# Fitting an antibody Fv to a bacterial DUF4160 protein

A glutamate on a strand of the target, a bacterial DUF4160 domain-containing protein, offered a negative charge to the antibody. The surface around it combined proline-bearing loops with helices carrying both charged and aromatic side chains. All structures and binding outcomes described here were computed by a model, and none was measured experimentally.

Target sequence: MPTVLRVGPYRFYFYSEEGKEPPHVHVEAGEKKAKYWITPVELQKNEGFRSGERREIEQILHQNLTSILSKWNEYFKINTD

Starting design: VH: QVQLVQSGAEVKKPGASVKVSCKASGYDFEVRSMHWVRQAPGQGLEWMGYIYPLLGIVNYHQNFKDRVTMTRDTSISTAYMELSRLRSDDTAVYYCARDVRREEEGENEEPWGQGTTVTVSS VL: DIVMSQSPSSLSASVGDRVTITCKSSQSSYLLLVLQRLAAWYQQKPGKSPKLLIYWLSRRASGVPDRFSGSGSGTDFTLTISSLQPEDFATYYCQQRLLRWTFGQGTKLEIK

The two are predicted to dock like this:
């Protein structure tokens, strides 16, 4: 799955097994994983991140939102439709 | 069951401010954005902005940016929208709404508040 | 800013008719897939809050009858009511949810 962004321990990437979803991004750090919607930024699923880590992740998402949306649009345009 | 309950109707004079509340129940208030939308009499829907309660992050429509303040009190699961320097064309019904995009079981709804009528007259 | 241009502005129809309402986004090619994946439709009756009908282009919200359907191609979005019922006479709004919510001007559906 393509890496979209790396900041500190966090790797942000695109992944979709499902049908047509709105813009989203996955994040991992070691065994911890989460999925976020990004229009606007909202936690969808969390596996192991603590509240402090989620605050950091959400700040990174807000700071990079336009770039992530552009990359999402191009990746899923090519790879799903 | 998800509910959004808004404060009651208000009558204001031009130049005043109004603060509308929206109390949420039935979901995790902090991690879901709250939107504010208004509708003038006989007109369409006009988006004003949103707040993300966990971080207090706001995004205001440019038409309201200089006059609107969106806040929240997470201890009582309540969002607030304050509009200052009111004009007669601010007369509208003001709604709060939570976005439908969370995919947890049973979350295919988009709750809207009942609306708060704000009348601005001299 | 994205503009959502809705047509028609009003429509008269009879119970049982198939009704189509269209909406065009001013967004041309930038973030086109985002635009499509975030399209929505609302129903509003006088004195009541808007009710979400369709989100994510074509998914029905909870409790929405299957006679309501949404679709889209490019920047064009369509709400279809396959067999109009008496309770369907209302105003309908399309919506785009990119970073901001943008509503169409509305279509008033009246009984003929």
């Amino acid at each position: 799955m393509p890496t979209v962004l790396r900041v500190g321990p966090y790797r942000f990437y695109f992944y979709s097994e499902e049908g047509k979803e709105p813009p989203h991004v996955h994040v991992e750090a070691g065994e911890k994983k989460a999925k976020y919607w990004i229009t606007p930024v909202e936690l969808q699923k969390n596996e192991g991140f603590r509240s402090g880590e989620r605050r950091e992740i959400e700040q990174i998402l807000h700071q990079n939102l336009t770039s992530i949306l552009s990359k999402w649009n191009e990746y899923f345009k090519i790879n799903t439709d | 069951q998800v509910q959004l309950v808004q404060s009651g109707a208000e009558v204001k004079k031009p130049g005043a401010s109004v603060k509308v509340s929206c109390k949420a129940s039935g979901y995790d208030f902090e991690v879901r954005s709250m939107h504010w939308v208004r509708q003038a009499p006989g007109q369409g829907l006009e988006w004003m902005g949103y707040i993300y309660p966990l971080l207090g992050i706001v995004n205001y429509h440019q038409n309201f940016k200089d006059r609107v303040t969106m806040t929240r009190d997470t201890s009582i699961s309540t969002a607030y929208m304050e509009l200052s320097r009111l004009r007669s064309d601010d007369t509208a019904v003001y709604y709060c709404a939570r976005d439908v995009r969370r995919e947890e079981e049973g979350e295919n709804e988009e709750p809207w508040g009942q609306g708060t009528t704000v009348t601005v007259s001299s | 800013d994205i503009v959502m241009s809705q047509s028609p502005s009003s429509l008269s129809a009879s119970v049982g008719d198939r009704v189509t309402i269209t909406c065009k986004s001013s967004q041309s090619s930038y973030l086109l897939l985002v635009l499509q994946r975030l399209a929505a439709w609302y129903q509003q009756k006088p004195g009541k809050s808007p009710k979400l009908l369709i989100y994510w282009l074509s998914r029905r919200a909870s409790g929405v009858p299957d006679r309501f359907s949404g679709s889209g191609s490019g920047t064009d979005f369509t709400l279809t009511i396959s067999s109009l019922q008496p309770e369907d006479f209302a105003t309908y709004y399309c919506q785009q949810r990119l970073l901001r919510w943008t509503f169409g001007q509305g279509t008033k559906l009246e009984i003929k």

HC and LC mark the binder's heavy and light chains, each numbered sequentially and not by an antibody convention. At the start, HC R32 and S33 engaged that glutamate, target E42, while CDR-H2 lay against target P40 and the helix bearing R55, E58 and H62. CDR-L1 covered a patch around target P23, W72 and N73. Each variant was compared with the baseline, meaning the best design up to that point.

1. HC R102L, in CDR-H3, made a far poorer predicted binder and was discarded. The arginine had only grazed target W37, yet with leucine the model could not place the antibody reliably. So light a contact did not explain so large a loss, although the loop may have needed a charged, well-solvated side chain here.

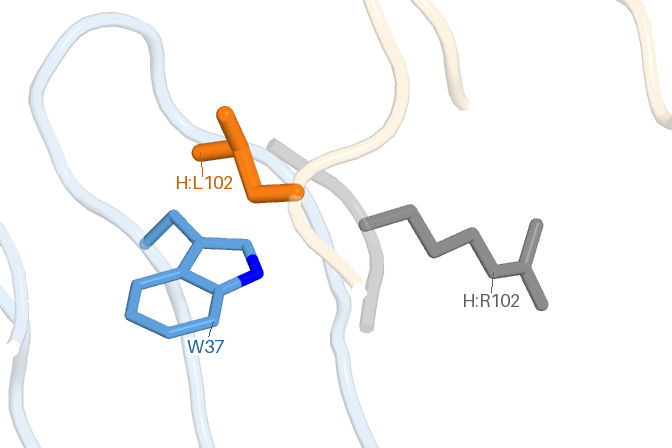
HC R102L is shown beside target W37, with the old side chain in gray, the new one in orange and the target residue in blue. In every panel, a dashed line is a polar contact in that particular model; some don't hold up in repeat predictions, and the text doesn't count them.

2. With HC Y50F, in CDR-H2, predicted binding was greatly reduced, and the baseline stood. Tyrosine had rested against target P40, whereas the variant had no dependable binding geometry. Phenylalanine keeps the ring and lacks only the hydroxyl, which suggested that this group mattered, even though no hydrogen bond from it to the target was evident.

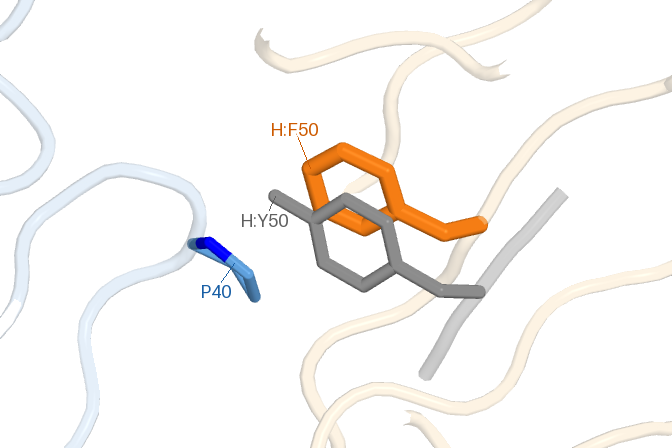
HC Y50F is shown with target P40.

3. HC R101Y, in CDR-H3, was less likely to bind, by the model, and was not kept. The arginine had made only glancing contact with target W37 and E42, and the tyrosine variant could not be positioned with confidence. A rigid, neutral ring may have suited the loop less well than a flexible cation, but the contacts left the cause open.

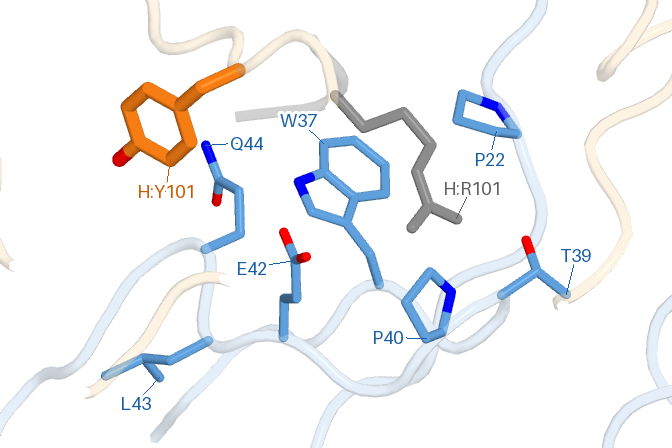
HC R101Y is overlaid on the earlier design's pose, among target residues including W37, E42 and Q44.

4. HC Y50L was predicted to destabilize the complex severely, so tyrosine stayed. No reliable arrangement emerged to show whether leucine could replace the ring against target P40. Since phenylalanine had also fared badly, hydrophobicity alone appeared insufficient, and the position probably favored the full shape and polar tip of tyrosine.

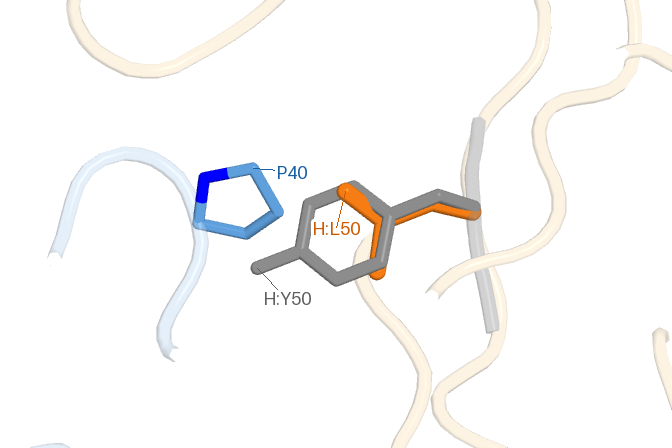
HC Y50L is overlaid on the earlier design's pose, next to target P40.

5. The CDR-H1 change HC R32T sharply reduced predicted binding and was dropped. Arginine had formed a salt bridge with target E42, and with threonine the antibody's placement became uncertain. A short, neutral side chain cannot supply the same reach or charge, so loss of the pairing with the glutamate was a plausible cause.

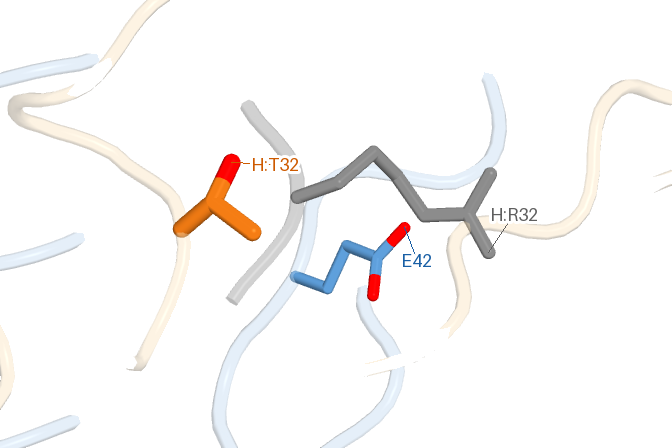
HC R32T is shown with target E42.

6. HC S33N gave a poorer predicted binder, leaving the baseline as it was. Serine had hydrogen-bonded to target E42 through both its backbone and its side chain, while the variant yielded no trustworthy structure of the complex. Asparagine can also donate hydrogen bonds, but its larger amide may not have fitted where the glutamate came so close to the binder's backbone.

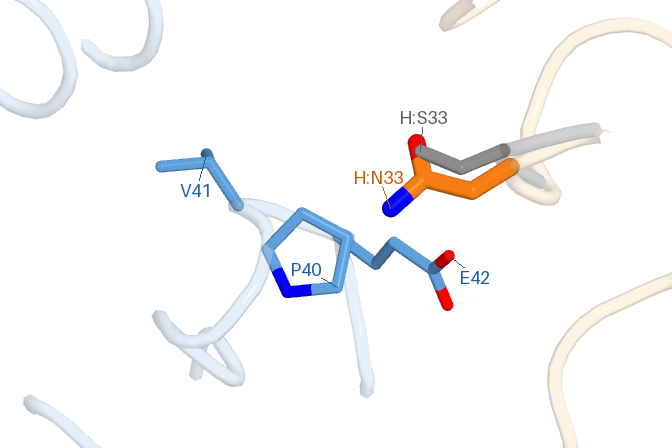
HC S33N is overlaid on the earlier design's pose, with target P40, V41 and E42.

7. LC V34L, in CDR-L1, was much less likely to bind, by the model, and was set aside. Valine had nestled against target P23, W72 and N73, with a hydrogen bond from its backbone to that asparagine. The model found no convincing fit for the leucine variant. Leucine is longer and branches farther from the backbone, so the result suggested a site sensitive to shape.

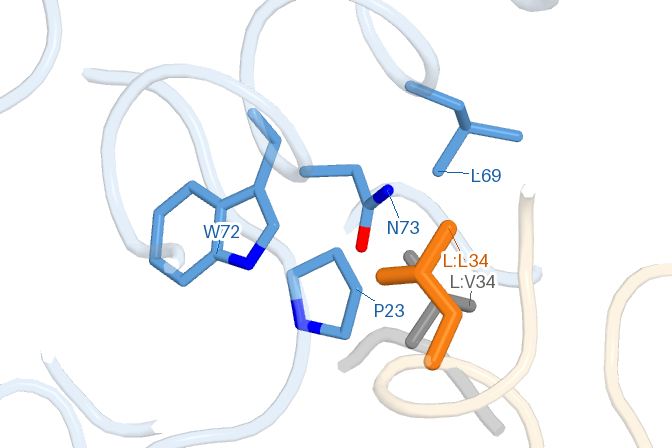
LC V34L is shown among target P23, L69, W72 and N73.

8. HC D99N, in CDR-H3, improved predicted binding and became the baseline. Aspartate had skimmed target T39, P40 and E42, and asparagine kept only a light contact with the glutamate. The change removed a negative charge with little difference in size, which probably eased repulsion from target E42. Elsewhere, HC V31 settled against target L43, HC R32 hydrogen-bonded to the backbone of that leucine, and HC E104 formed a salt bridge with target K45. LC R37 lost its packing against target W72.

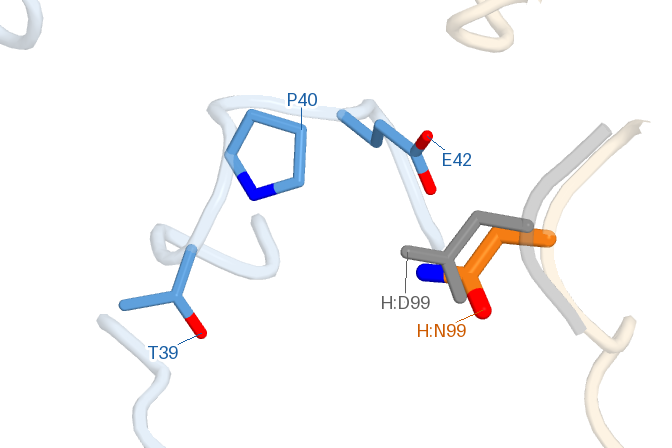
HC D99N is shown with target T39, P40 and E42.

9. Adding HC V31D, in CDR-H1, produced a better predicted binder, and both changes were carried forward. Valine had simply leaned on target L43. Aspartate kept that contact, added a backbone-to-backbone hydrogen bond with the same residue, and formed a salt bridge with target R54, a likely source of the gain. HC R32 also gained packing against target E42, and LC R37 returned to target W72, while the side-chain hydrogen bond of HC S33 and the salt bridge of HC E104 were lost. An acid thus seemed welcome beside the target's arginine, though not beside its glutamate.

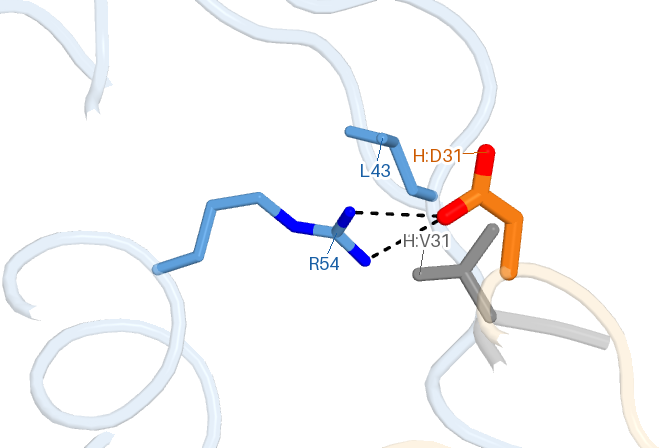
HC V31D is shown with target L43 and R54.

10. HC R32Y was predicted to destabilize the complex, and arginine was retained. It had both lain against target E42 and paired with its charge, whereas tyrosine scarcely met it. HC S33 and N99 gained hydrogen bonds to the glutamate, but these apparently did not compensate. Together with the threonine variant, this suggested that neither a small nor a large neutral side chain could stand in for the long cation.

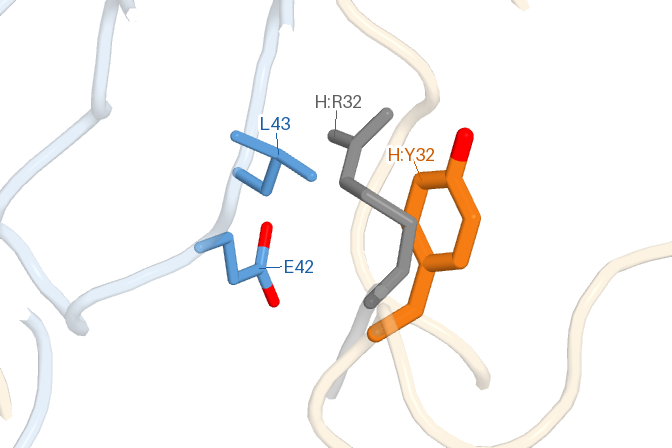
HC R32Y is shown with target E42 and L43.

11. Predicted binding was greatly reduced by LC L38F, in CDR-L1, and the change was rejected. Leucine had fitted against target P23 and T39, but with phenylalanine the model settled on no clear binding mode. The broad, rigid ring may have been too bulky for the space beside these target loops.

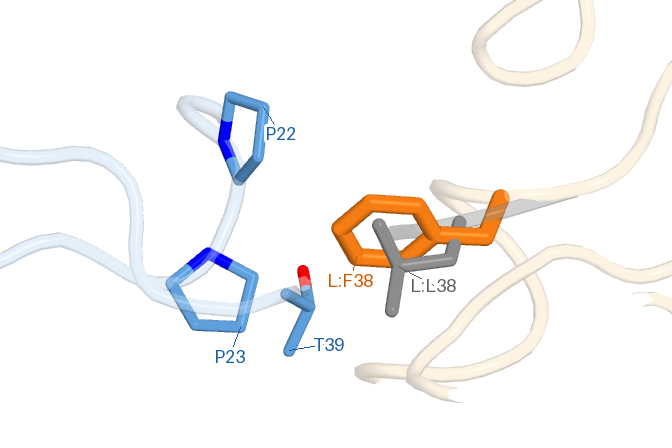
LC L38F is shown with target P22, P23 and T39.

12. HC D31H was a poorer predicted binder than the baseline, which kept its aspartate. Histidine still touched target L43 but lost both the backbone hydrogen bond to it and the salt bridge with target R54. HC R32 also ceased to pack against target E42. Valine, aspartate and histidine had all contacted the target's leucine, so the advantage of aspartate probably lay in its charge and the accompanying backbone bond.

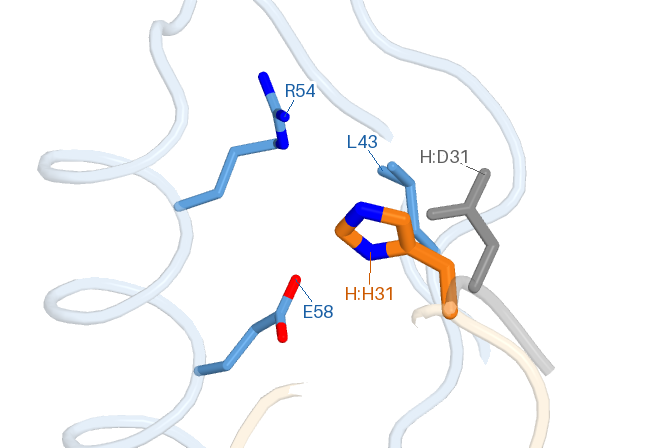
HC D31H is shown with target L43, R54 and E58.

13. LC V34T left the antibody less likely to bind, by the model, and valine remained. Threonine stayed against target P23 and hydrogen-bonded to target N73, but valine's packing with target W72 and N73 was gone, as was its backbone bond. LC L33 and R37 also lost their packing against target W72, and LC L33 its backbone bond to target N73. New contacts from HC S33 and N99 to target E42 did not make up the difference. Threonine resembles valine in shape, so this result and the leucine variant pointed to a need for a side chain both compact and nonpolar.

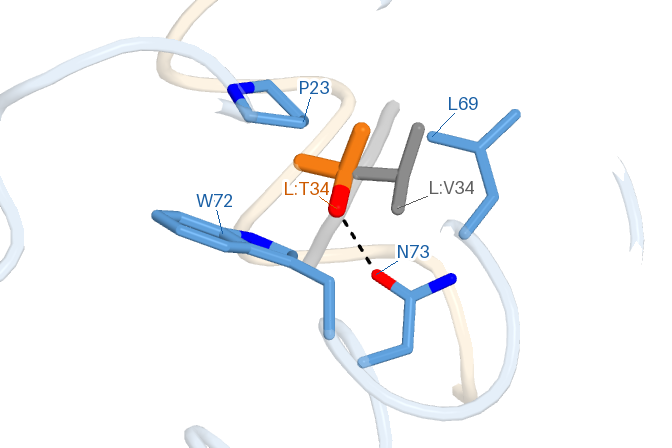
LC V34T is shown among target P23, L69, W72 and N73.

14. With HC E105H, in CDR-H3, predicted binding was essentially unchanged, and the baseline was kept. Neither side chain made a persistent contact with the target, which was consistent with this indifference. HC N99 gained a hydrogen bond and packing with target E42, while packing was lost between HC D31 and target L43 and between LC R37 and target E21.

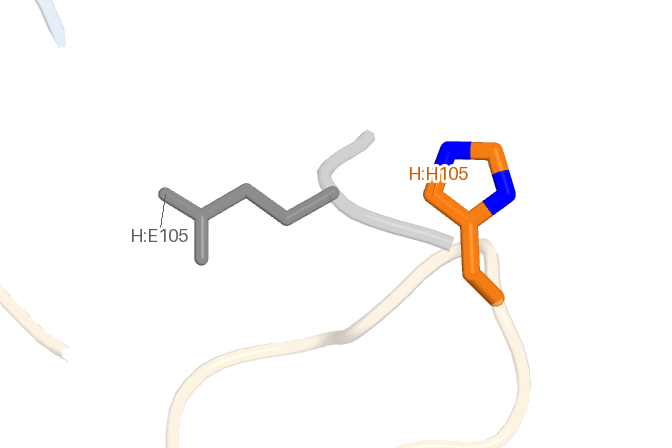
HC E105H is shown with the old binder overlaid on the new pose and no target residue near enough to draw.

15. HC Y52S, in CDR-H2, was predicted to stabilize the complex and was adopted. Tyrosine had hydrogen-bonded to target E58 and lain against both it and target H62, whereas serine only brushed target V41 and H62. However, HC L54 now packed against target E58, and HC S33 and N99 gained hydrogen bonds to target E42. Removing the ring may have let neighboring residues seat better, outweighing the contacts that the ring itself had made.

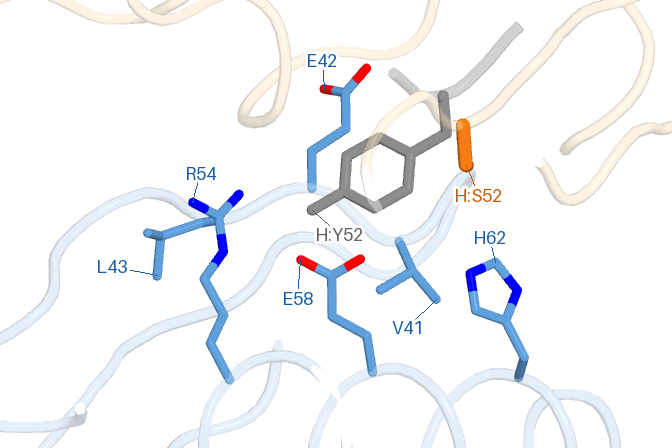
HC Y52S is shown among target residues including V41, E42, E58 and H62.

The best design overall combined HC D99N, V31D and Y52S with the original light chain. It was a far better predicted binder than the starting design, although the model was only moderately confident of its interface.

Final design: VH: QVQLVQSGAEVKKPGASVKVSCKASGYDFEDRSMHWVRQAPGQGLEWMGYISPLLGIVNYHQNFKDRVTMTRDTSISTAYMELSRLRSDDTAVYYCARNVRREEEGENEEPWGQGTTVTVSS VL: DIVMSQSPSSLSASVGDRVTITCKSSQSSYLLLVLQRLAAWYQQKPGKSPKLLIYWLSRRASGVPDRFSGSGSGTDFTLTISSLQPEDFATYYCQQRLLRWTFGQGTKLEIK

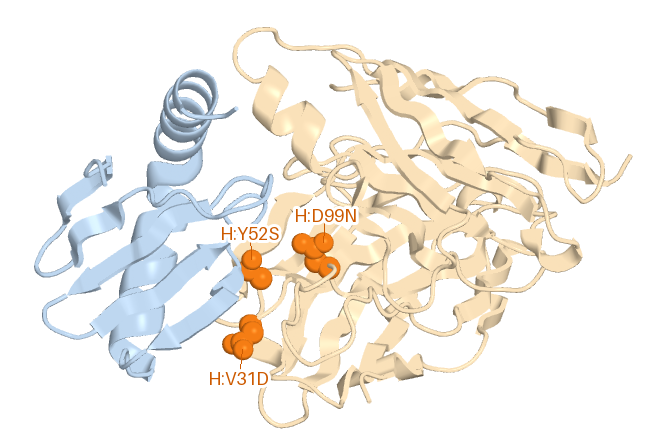
The whole final complex is shown with the target in pale blue, the binder in pale orange and the side chains that differ from the start as orange spheres.

The predictions favored a binder that surrounded target E42 with a long cation at HC R32, a small hydrogen-bond donor at HC S33 and a neutral amide at HC N99, while placing an acid, HC D31, opposite target R54. In CDR-H2 they favored HC Y50 against target P40 and the small HC S52, with HC L54, L55 and I57 lying along the target helix. On the light chain, they preferred the compact, nonpolar LC V34 against target P23, W72 and N73, and the aliphatic LC L38 against target P22, P23 and T39.

By the same predictions, the changes to avoid were restoring the acid at HC position 99, removing the charge of HC D31 or R32, enlarging HC S33, stripping the hydroxyl from HC Y50, adding bulk at LC V34 or L38, and making LC V34 polar. HC R101 and R102 were also best left as arginines, even though their starting contacts with the target were slight.